Designing a minibinder for 6-carboxy-5,6,7,8-tetrahydropterin synthase

The target was 6-carboxy-5,6,7,8-tetrahydropterin synthase from a Planctomycetota bacterium.

Target sequence: MDHPILTITHRVHFSAAHRMHNSKLSPERNLEIFGPCNRIHGHNYGVEASLRGPLDPETGMVANLVDLMRVMREEIFEQLDHQLLDEIPWLKDSVISAETLAIAIWKKLARRQDELGAALDLVRVFETEADSAEYRGPASDDC

Starting binder: MWVVIMVVYEDLETGEHEIDAFEEKNVKDYENIDYEELAYELMDERHGKGKWRIEDIRVRVLPDQ

Here is the predicted structure of the unmutated complex.
């Protein structure tokens, strides 16, 4: 393969509220496990998604970032901004953390892989400037 | 009913846009609440008068859990 392999990344932001909550546990058990995080609170979230692939020498691109930007706006910003995450259908049945959000967002983007132009490599969710979780998709056969 | 009030606001000291949330459980008279007025009162109490500017208020009324 004569073409370099690169990663390109787009970042979106949204603001939302949530709580740490397991719907299979009593209210008392949830309070015991999660403490203050069991109360509704808000974050300014950042989400990065990265695509990985060979440079196309004709275009000088790995993929057209406009497509990644559009898919991320539609699946992330438009669905999650100014929302209570606990009500979002594709989030509501799990404990909502940066980790589980990264997994859920990866799945949303992966369903539209054919629109992205290069392989989805990474989703990273920031709850603060300093604190993030990242997910690279389902584990392959490596162990 | 479980009432959640989300407030998107500008912090006037930092210029940053932030989101905060307030909740109350077992609310019986939820249809008669002036949520805009309540949101302003809650923000004054938590963040201090004159230190913020509300950009959006979102209210959810949900079954108690």
């Amino acid at each position: 393969m004569d073409h370099p392999i690169l990663t390109i990344t787009h970042r979106v932001h949204f603001s939302a509220a949530h709580r740490m909550h397991n719907s299979k546990l009593s209210p008392e058990r949830n309070l015991e496990i999660f403490g203050p995080c069991n109360r509704i609170h808000g974050h300014n979230y950042g989400v990065e998604a990265s695509l990985r692939g060979p440079l196309d020498p004709e275009t000088g691109m790995v993929a057209n970032l406009v497509d990644l930007m559009r898919v991320m706006r539609e699946e992330i910003f438009e669905q999650l901004d100014h929302q209570l995450l606990d009500e979002i259908p594709w989030l509501k049945d799990s404990v909502i953390s940066a980790e589980t959000l990264a997994i859920a967002i990866w799945k949303k983007l992966a369903r539209r892989q054919d629109e992205l132009g290069a392989a989805l490599d990474l989703v990273r969710v920031f709850e603060t400037e300093a604190d993030s979780a990242e997910y690279r998709g389902p584990a392959s056969d490596d162990c | 009913m479980w009432v959640v009030i989300m407030v998107v606001y500008e912090d006037l000291e930092t210029g940053e846009h932030e989101i905060d949330a307030f909740e109350e459980k077992n609310v019986k008279d939820y249809e008669n609440i002036d949520y805009e007025e309540l949101a302003y009162e809650l923000m004054d109490e938590r963040h201090g008068k004159g230190k913020w500017r509300i950009e959006d208020i979102r209210v959810r009324v949900l079954p108690d859990q």

All structures and effects on binding described here were computed predictions, not measurements.

1. The first trial was E18N+E23F. On the binder's second strand, E18 hydrogen-bonded to the target's N44, while E23 lay against the target's I40 and hydrogen-bonded to its backbone. Predicted binding was much weaker, and the starting design remained the running best. The variant had no reliable placement on the target. Phenylalanine cannot make E23's hydrogen bond and asparagine has less reach than glutamate, so either edit could have contributed.

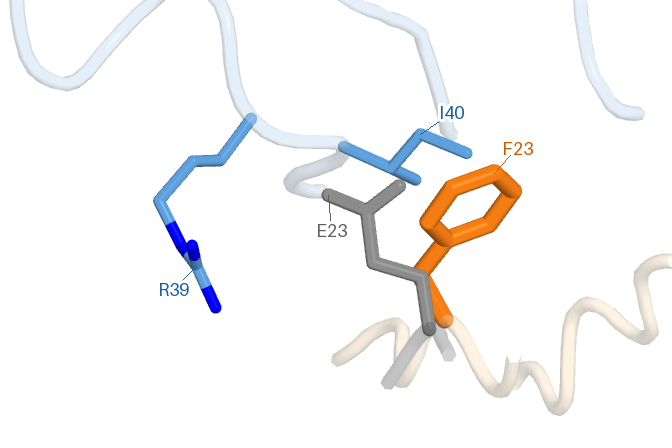
Binder edit E23F beside target R39 and I40, with the old side chain gray, the new one orange and target residues blue. In every panel, a dashed line is a polar contact in that particular model; only those that persist from model to model count as bonds in the text.

2. In A21V+K25P, the old second-strand alanine touched the target's I40, and the loop lysine sat near the target's similarly charged R19. Predicted affinity increased, making this the running best. V21 reached target H41 as well as I40, while P25 made no lasting contact. Fuller packing and relief of charge repulsion were both plausible reasons.

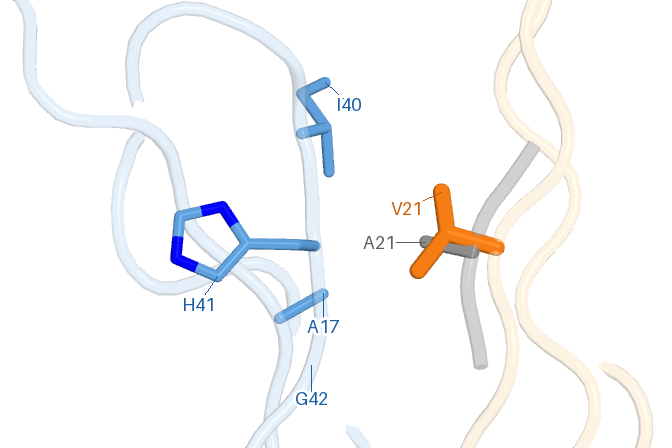
Binder edit A21V with target A17, I40, H41 and G42.

3. Next came V8W+E23I+D56N. V8 on the first strand and D56 on the third both touched the target's H82, D56 with a hydrogen bond, and E23 bonded to the target's I40 backbone. The combination was expected to hurt badly and was dropped. W8 kept H82 and added a hydrogen bond to target S15, but I23 and N56 offered only packing. The lost hydrogen bonds may have outweighed any gain.

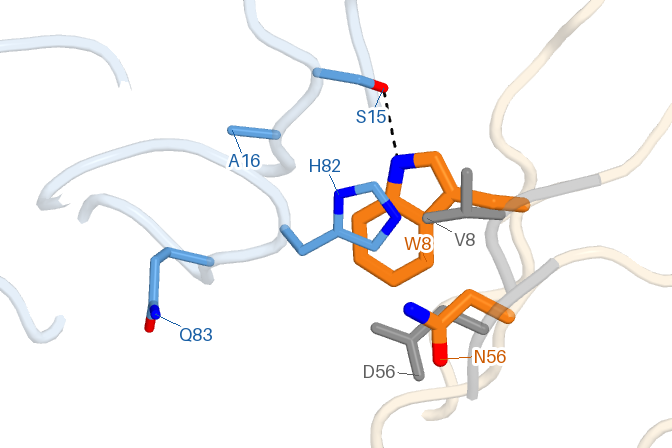
Binder edits V8W and D56N with target S15, A16, H82 and Q83.

4. Of the residues replaced in M1G+V8F+K49E, only V8 had a steady contact, with the target's H82; the other two sat in loops. Predicted binding was stronger, and all three edits joined the running best. F8 spanned target S15 and H82, and the binder's R60 and L62 picked up target L84. The ring's broader surface was a likely reason, though the loop edits could also have mattered.

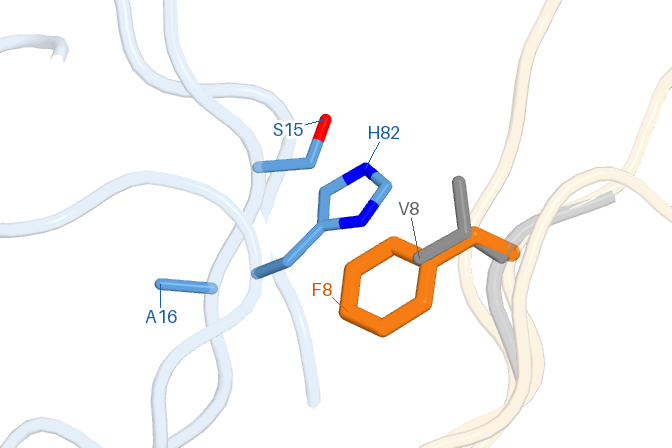
Binder edit V8F with target S15, A16 and H82.

5. E23Y+R60Q replaced two charged residues. E23 now formed a salt bridge with the target's R39 alongside its bond to the I40 backbone. R60, on the third strand, paired with target E87, hydrogen-bonded to Q83 and rested against L84. Predicted affinity fell sharply, so neither edit was kept. Y23 touched R39 and I40 and retained the backbone bond, while Q60 held only L84. Losing both salt bridges probably accounted for much of the drop.

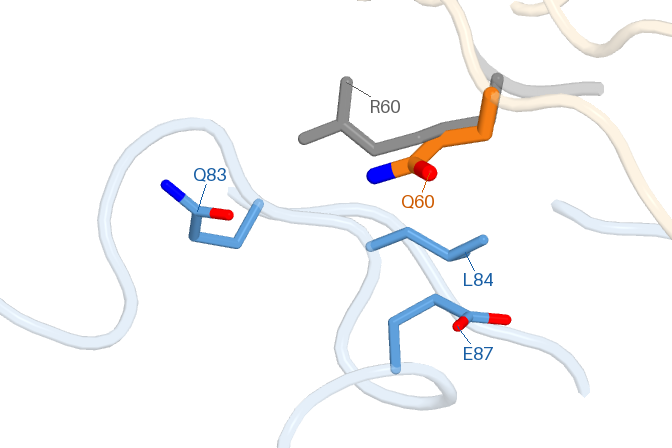
Binder edit R60Q with target Q83, L84 and E87.

6. E23Y then appeared alone, again replacing the glutamate that engaged target R39 and I40. Predicted binding was weaker, and the edit was discarded. Tyrosine preserved the backbone hydrogen bond but could not pair charges with R39, and the binder's W2 lost target R19 and I40. The drop was smaller than in trial 5, suggesting that R60Q had carried its own cost.

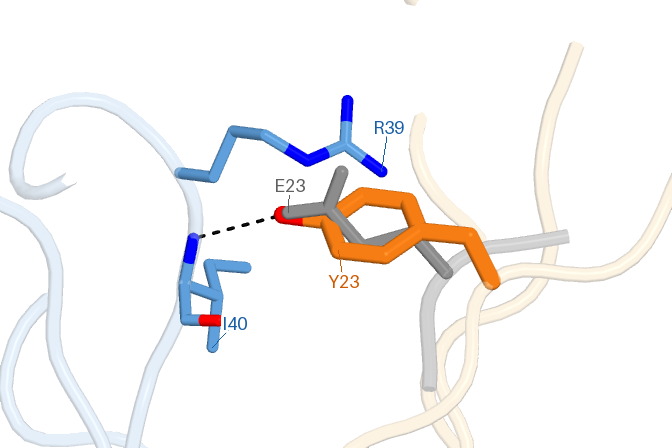
Binder edit E23Y with target R39 and I40.

7. D56A shortened the aspartate that touched and hydrogen-bonded to the target's H82. Predicted affinity decreased, and D56 stayed. Alanine still reached the histidine but could not accept a hydrogen bond, so proximity alone seemed insufficient. Some more distant contacts also slipped, including binder E23's bond to the target backbone.

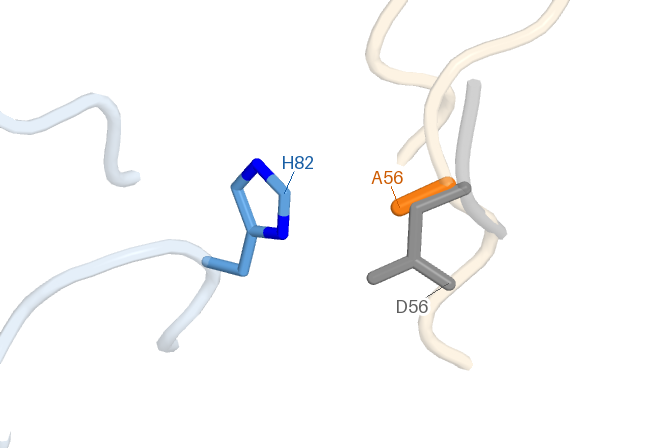
Binder edit D56A with target H82.

8. E23R reversed the charge of the residue that paired with target R39 and bonded to the I40 backbone. This was expected to hurt considerably, leaving the running best unchanged. R23 lay against R39, positive beside positive, and binder W2 again lost its partners. Turning attraction into repulsion likely explained why arginine fared worse than tyrosine.

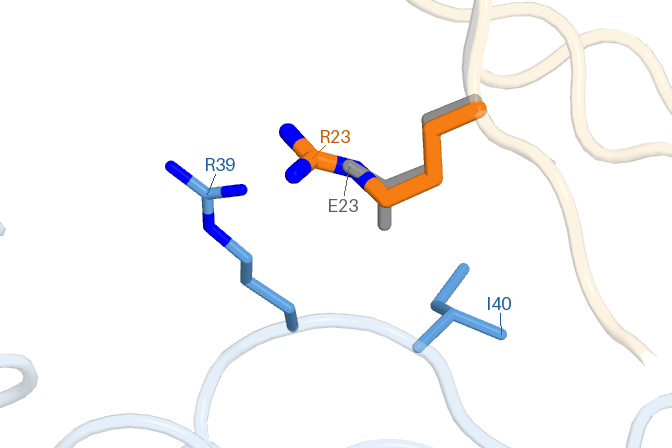
Binder edit E23R with target R39 and I40.

9. E37K reversed a charge in the binder's helix, where the glutamate had no regular contact with the target. Predicted binding became stronger, and the edit was carried forward. K37 made no steady contact either, and binder E23 lost its bond to the target's I40 backbone. The contacts did not explain the gain; an effect on the binder's fold or overall charge was possible.

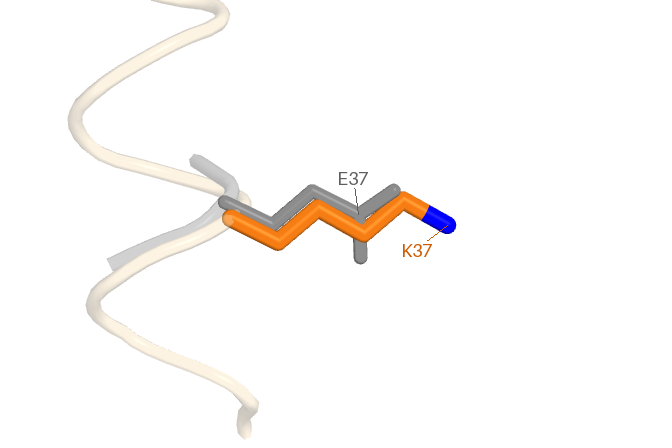
Binder edit E37K, with no target residue near enough to draw.

10. M6Q+I19S+R58Q spanned three strands. M6 touched the target's A17, Q83 and L84, I19 covered its A16, A17, G42 and H43, and R58 lay against its H82 and bonded to that residue's backbone. Predicted affinity dropped steeply, and the set was rejected. No convincing bound arrangement emerged. Making two nonpolar side chains polar may have undone the central packing, although R58Q could have shared the blame.

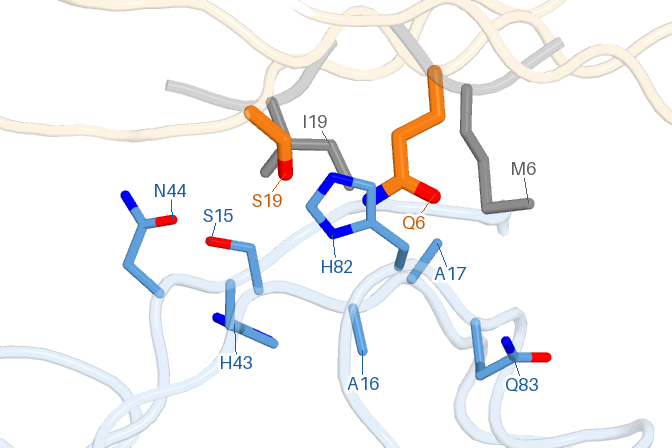
Binder edits I19S and M6Q with target S15, A16, A17, H43, N44, H82 and Q83.

11. In E23W+R58T, the old glutamate paired with target R39, and the old arginine packed and hydrogen-bonded at target H82. Much weaker binding was predicted, so both original residues stayed. W23 touched R39 and I40 without a salt bridge, and T58 kept the backbone bond but lost the packing. The missing charge and the shorter side chain were both plausible costs.

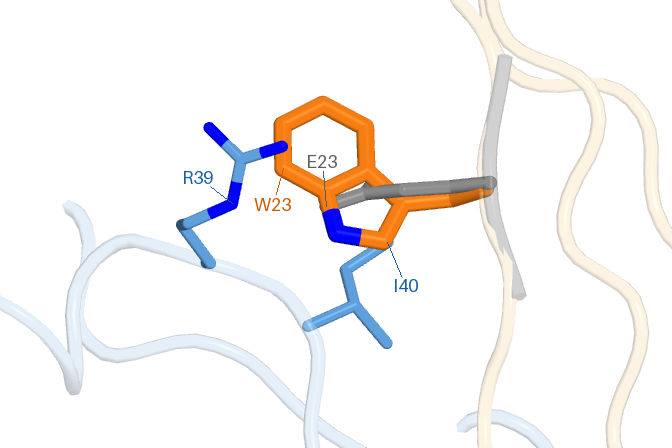
Binder edit E23W with target R39 and I40.

12. I19W enlarged the isoleucine covering target A16, A17, G42 and H43. It was expected to hurt greatly and was not kept. W19 retained those contacts, reached target S15 and hydrogen-bonded to N44. However, binder H17 lost its backbone bond to N44, F8 lost S15, and V21 lost I40. The bulky ring probably disturbed the fit of its neighbors, including the pairing between binder and target strands.

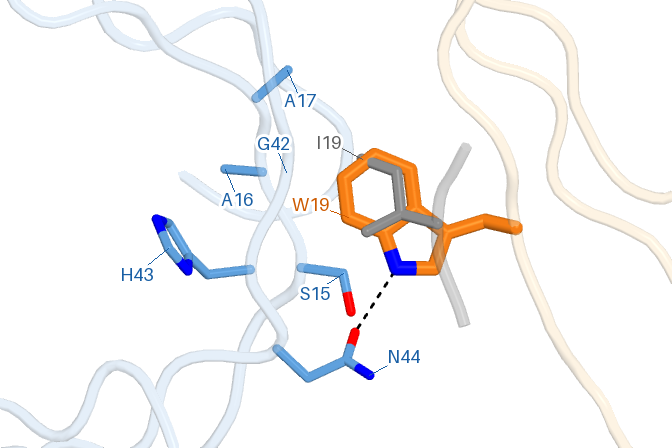
Binder edit I19W with target S15, A16, A17, G42, H43 and N44.

13. F8L+V21A+K37E changed the ring touching target S15 and H82, the valine touching target I40 and H41, and the helix lysine that had no steady partner. Predicted affinity decreased sharply, and the running best stood. The variant could not be placed with confidence. Reduced packing may have contributed, as may reversing trial 9, but the effects could not be separated.

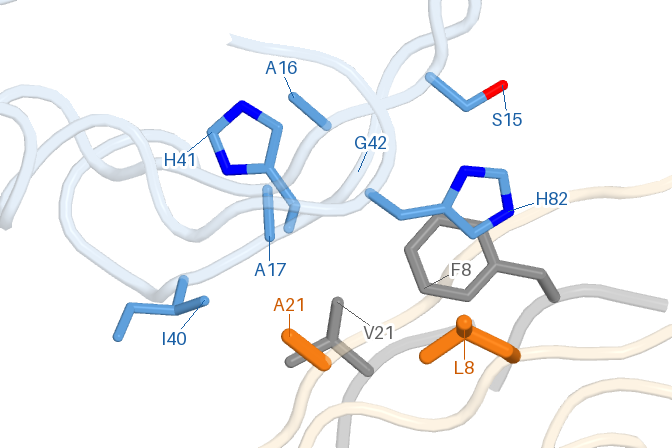
Binder edits V21A and F8L with target S15, A16, A17, I40, H41, G42 and H82.

14. E24F+I54V altered residues on the second and third strands, neither in consistent contact with the target. Predicted binding was essentially unchanged, and the edits were not adopted. The new side chains also stayed clear of the target, which probably explained the tolerance despite small contact shifts elsewhere.

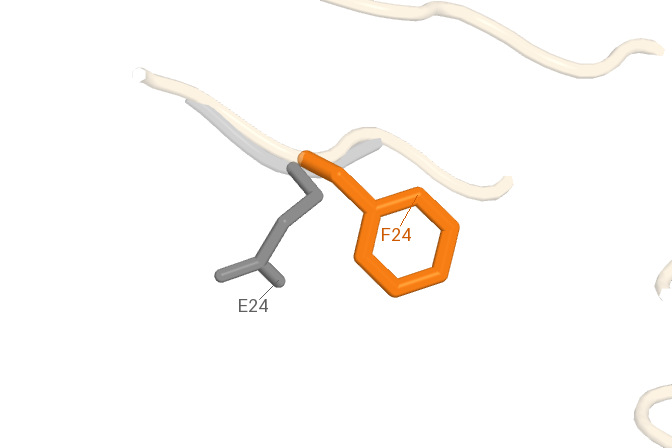
Binder edit E24F, with no target residue near enough to draw.

15. F8G removed the side chain resting against target S15 and H82. Predicted binding was far weaker, so F8 remained. No dependable binding position was found. Glycine offered no side-chain packing and may also have loosened the strand, whereas even the original valine had supported a bound arrangement.

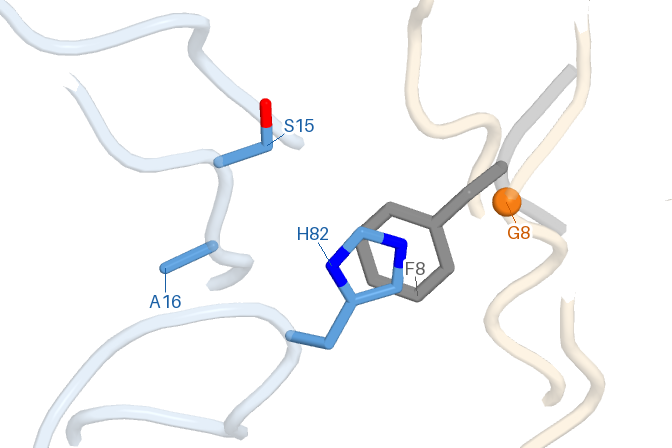
Binder edit F8G with target S15, A16 and H82.

16. M6H+D56N+R60K replaced the methionine touching target A17, Q83 and L84, the aspartate bonded to target H82, and the arginine engaging target Q83, L84 and E87. Predicted affinity decreased greatly, and none was retained. The variant's position on the target was uncertain. Histidine is more polar than methionine, asparagine lacks aspartate's charge, and lysine offers fewer hydrogen bonds than arginine, so several losses may have compounded.

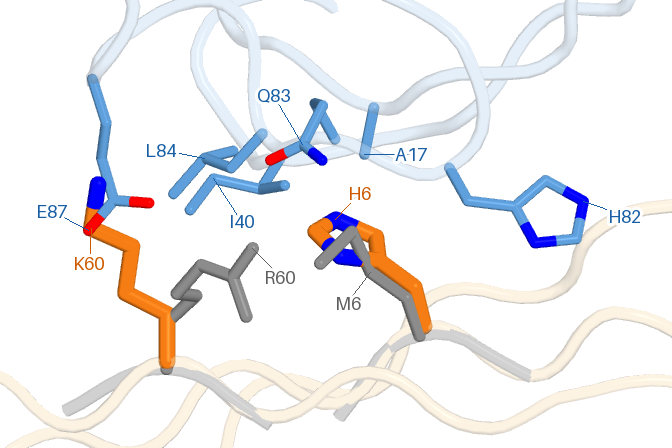
Binder edits R60K and M6H, overlaid on the earlier design's pose, with target A17, I40, H82, Q83, L84 and E87.

The best design overall came from trial 9 and carried M1G+V8F+A21V+K25P+E37K+K49E. Its interface was confidently modelled, and its predicted binding was far stronger than that of the starting design.

Final binder: GWVVIMVFYEDLETGEHEIDVFEEPNVKDYENIDYEKLAYELMDERHGEGKWRIEDIRVRVLPDQ

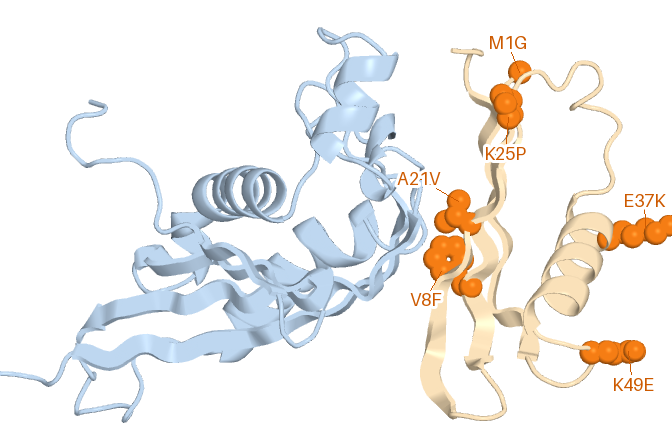
The final complex, with the target pale blue, the binder pale orange and side chains that differ from the start as orange spheres.

For this target, the predictions favored a binder sheet with a well-fitted nonpolar center. I19 covered target A16, A17, G42 and H43, with binder H17's backbone bonded to target N44 nearby. M6 met target A17 and L84, while W2, V4 and V21 gathered around target I40. Phenylalanine at binder position 8 and valine at 21 suited their sites, although each arrived with other edits.

Around that center, the predictions favored complementary polar side chains: an acid at binder position 23 facing target R39, aspartate at 56 and probably arginine at 58 against target H82, and arginine at 60 facing target Q83 and E87. Lysine at binder position 37 was also preferred, for reasons the contacts left unclear. The changes to avoid were a positive or neutral replacement at 23, tryptophan at 19, glycine at 8, loss of the hydrogen bond at 56 and, less certainly, polar residues at 6 and 19.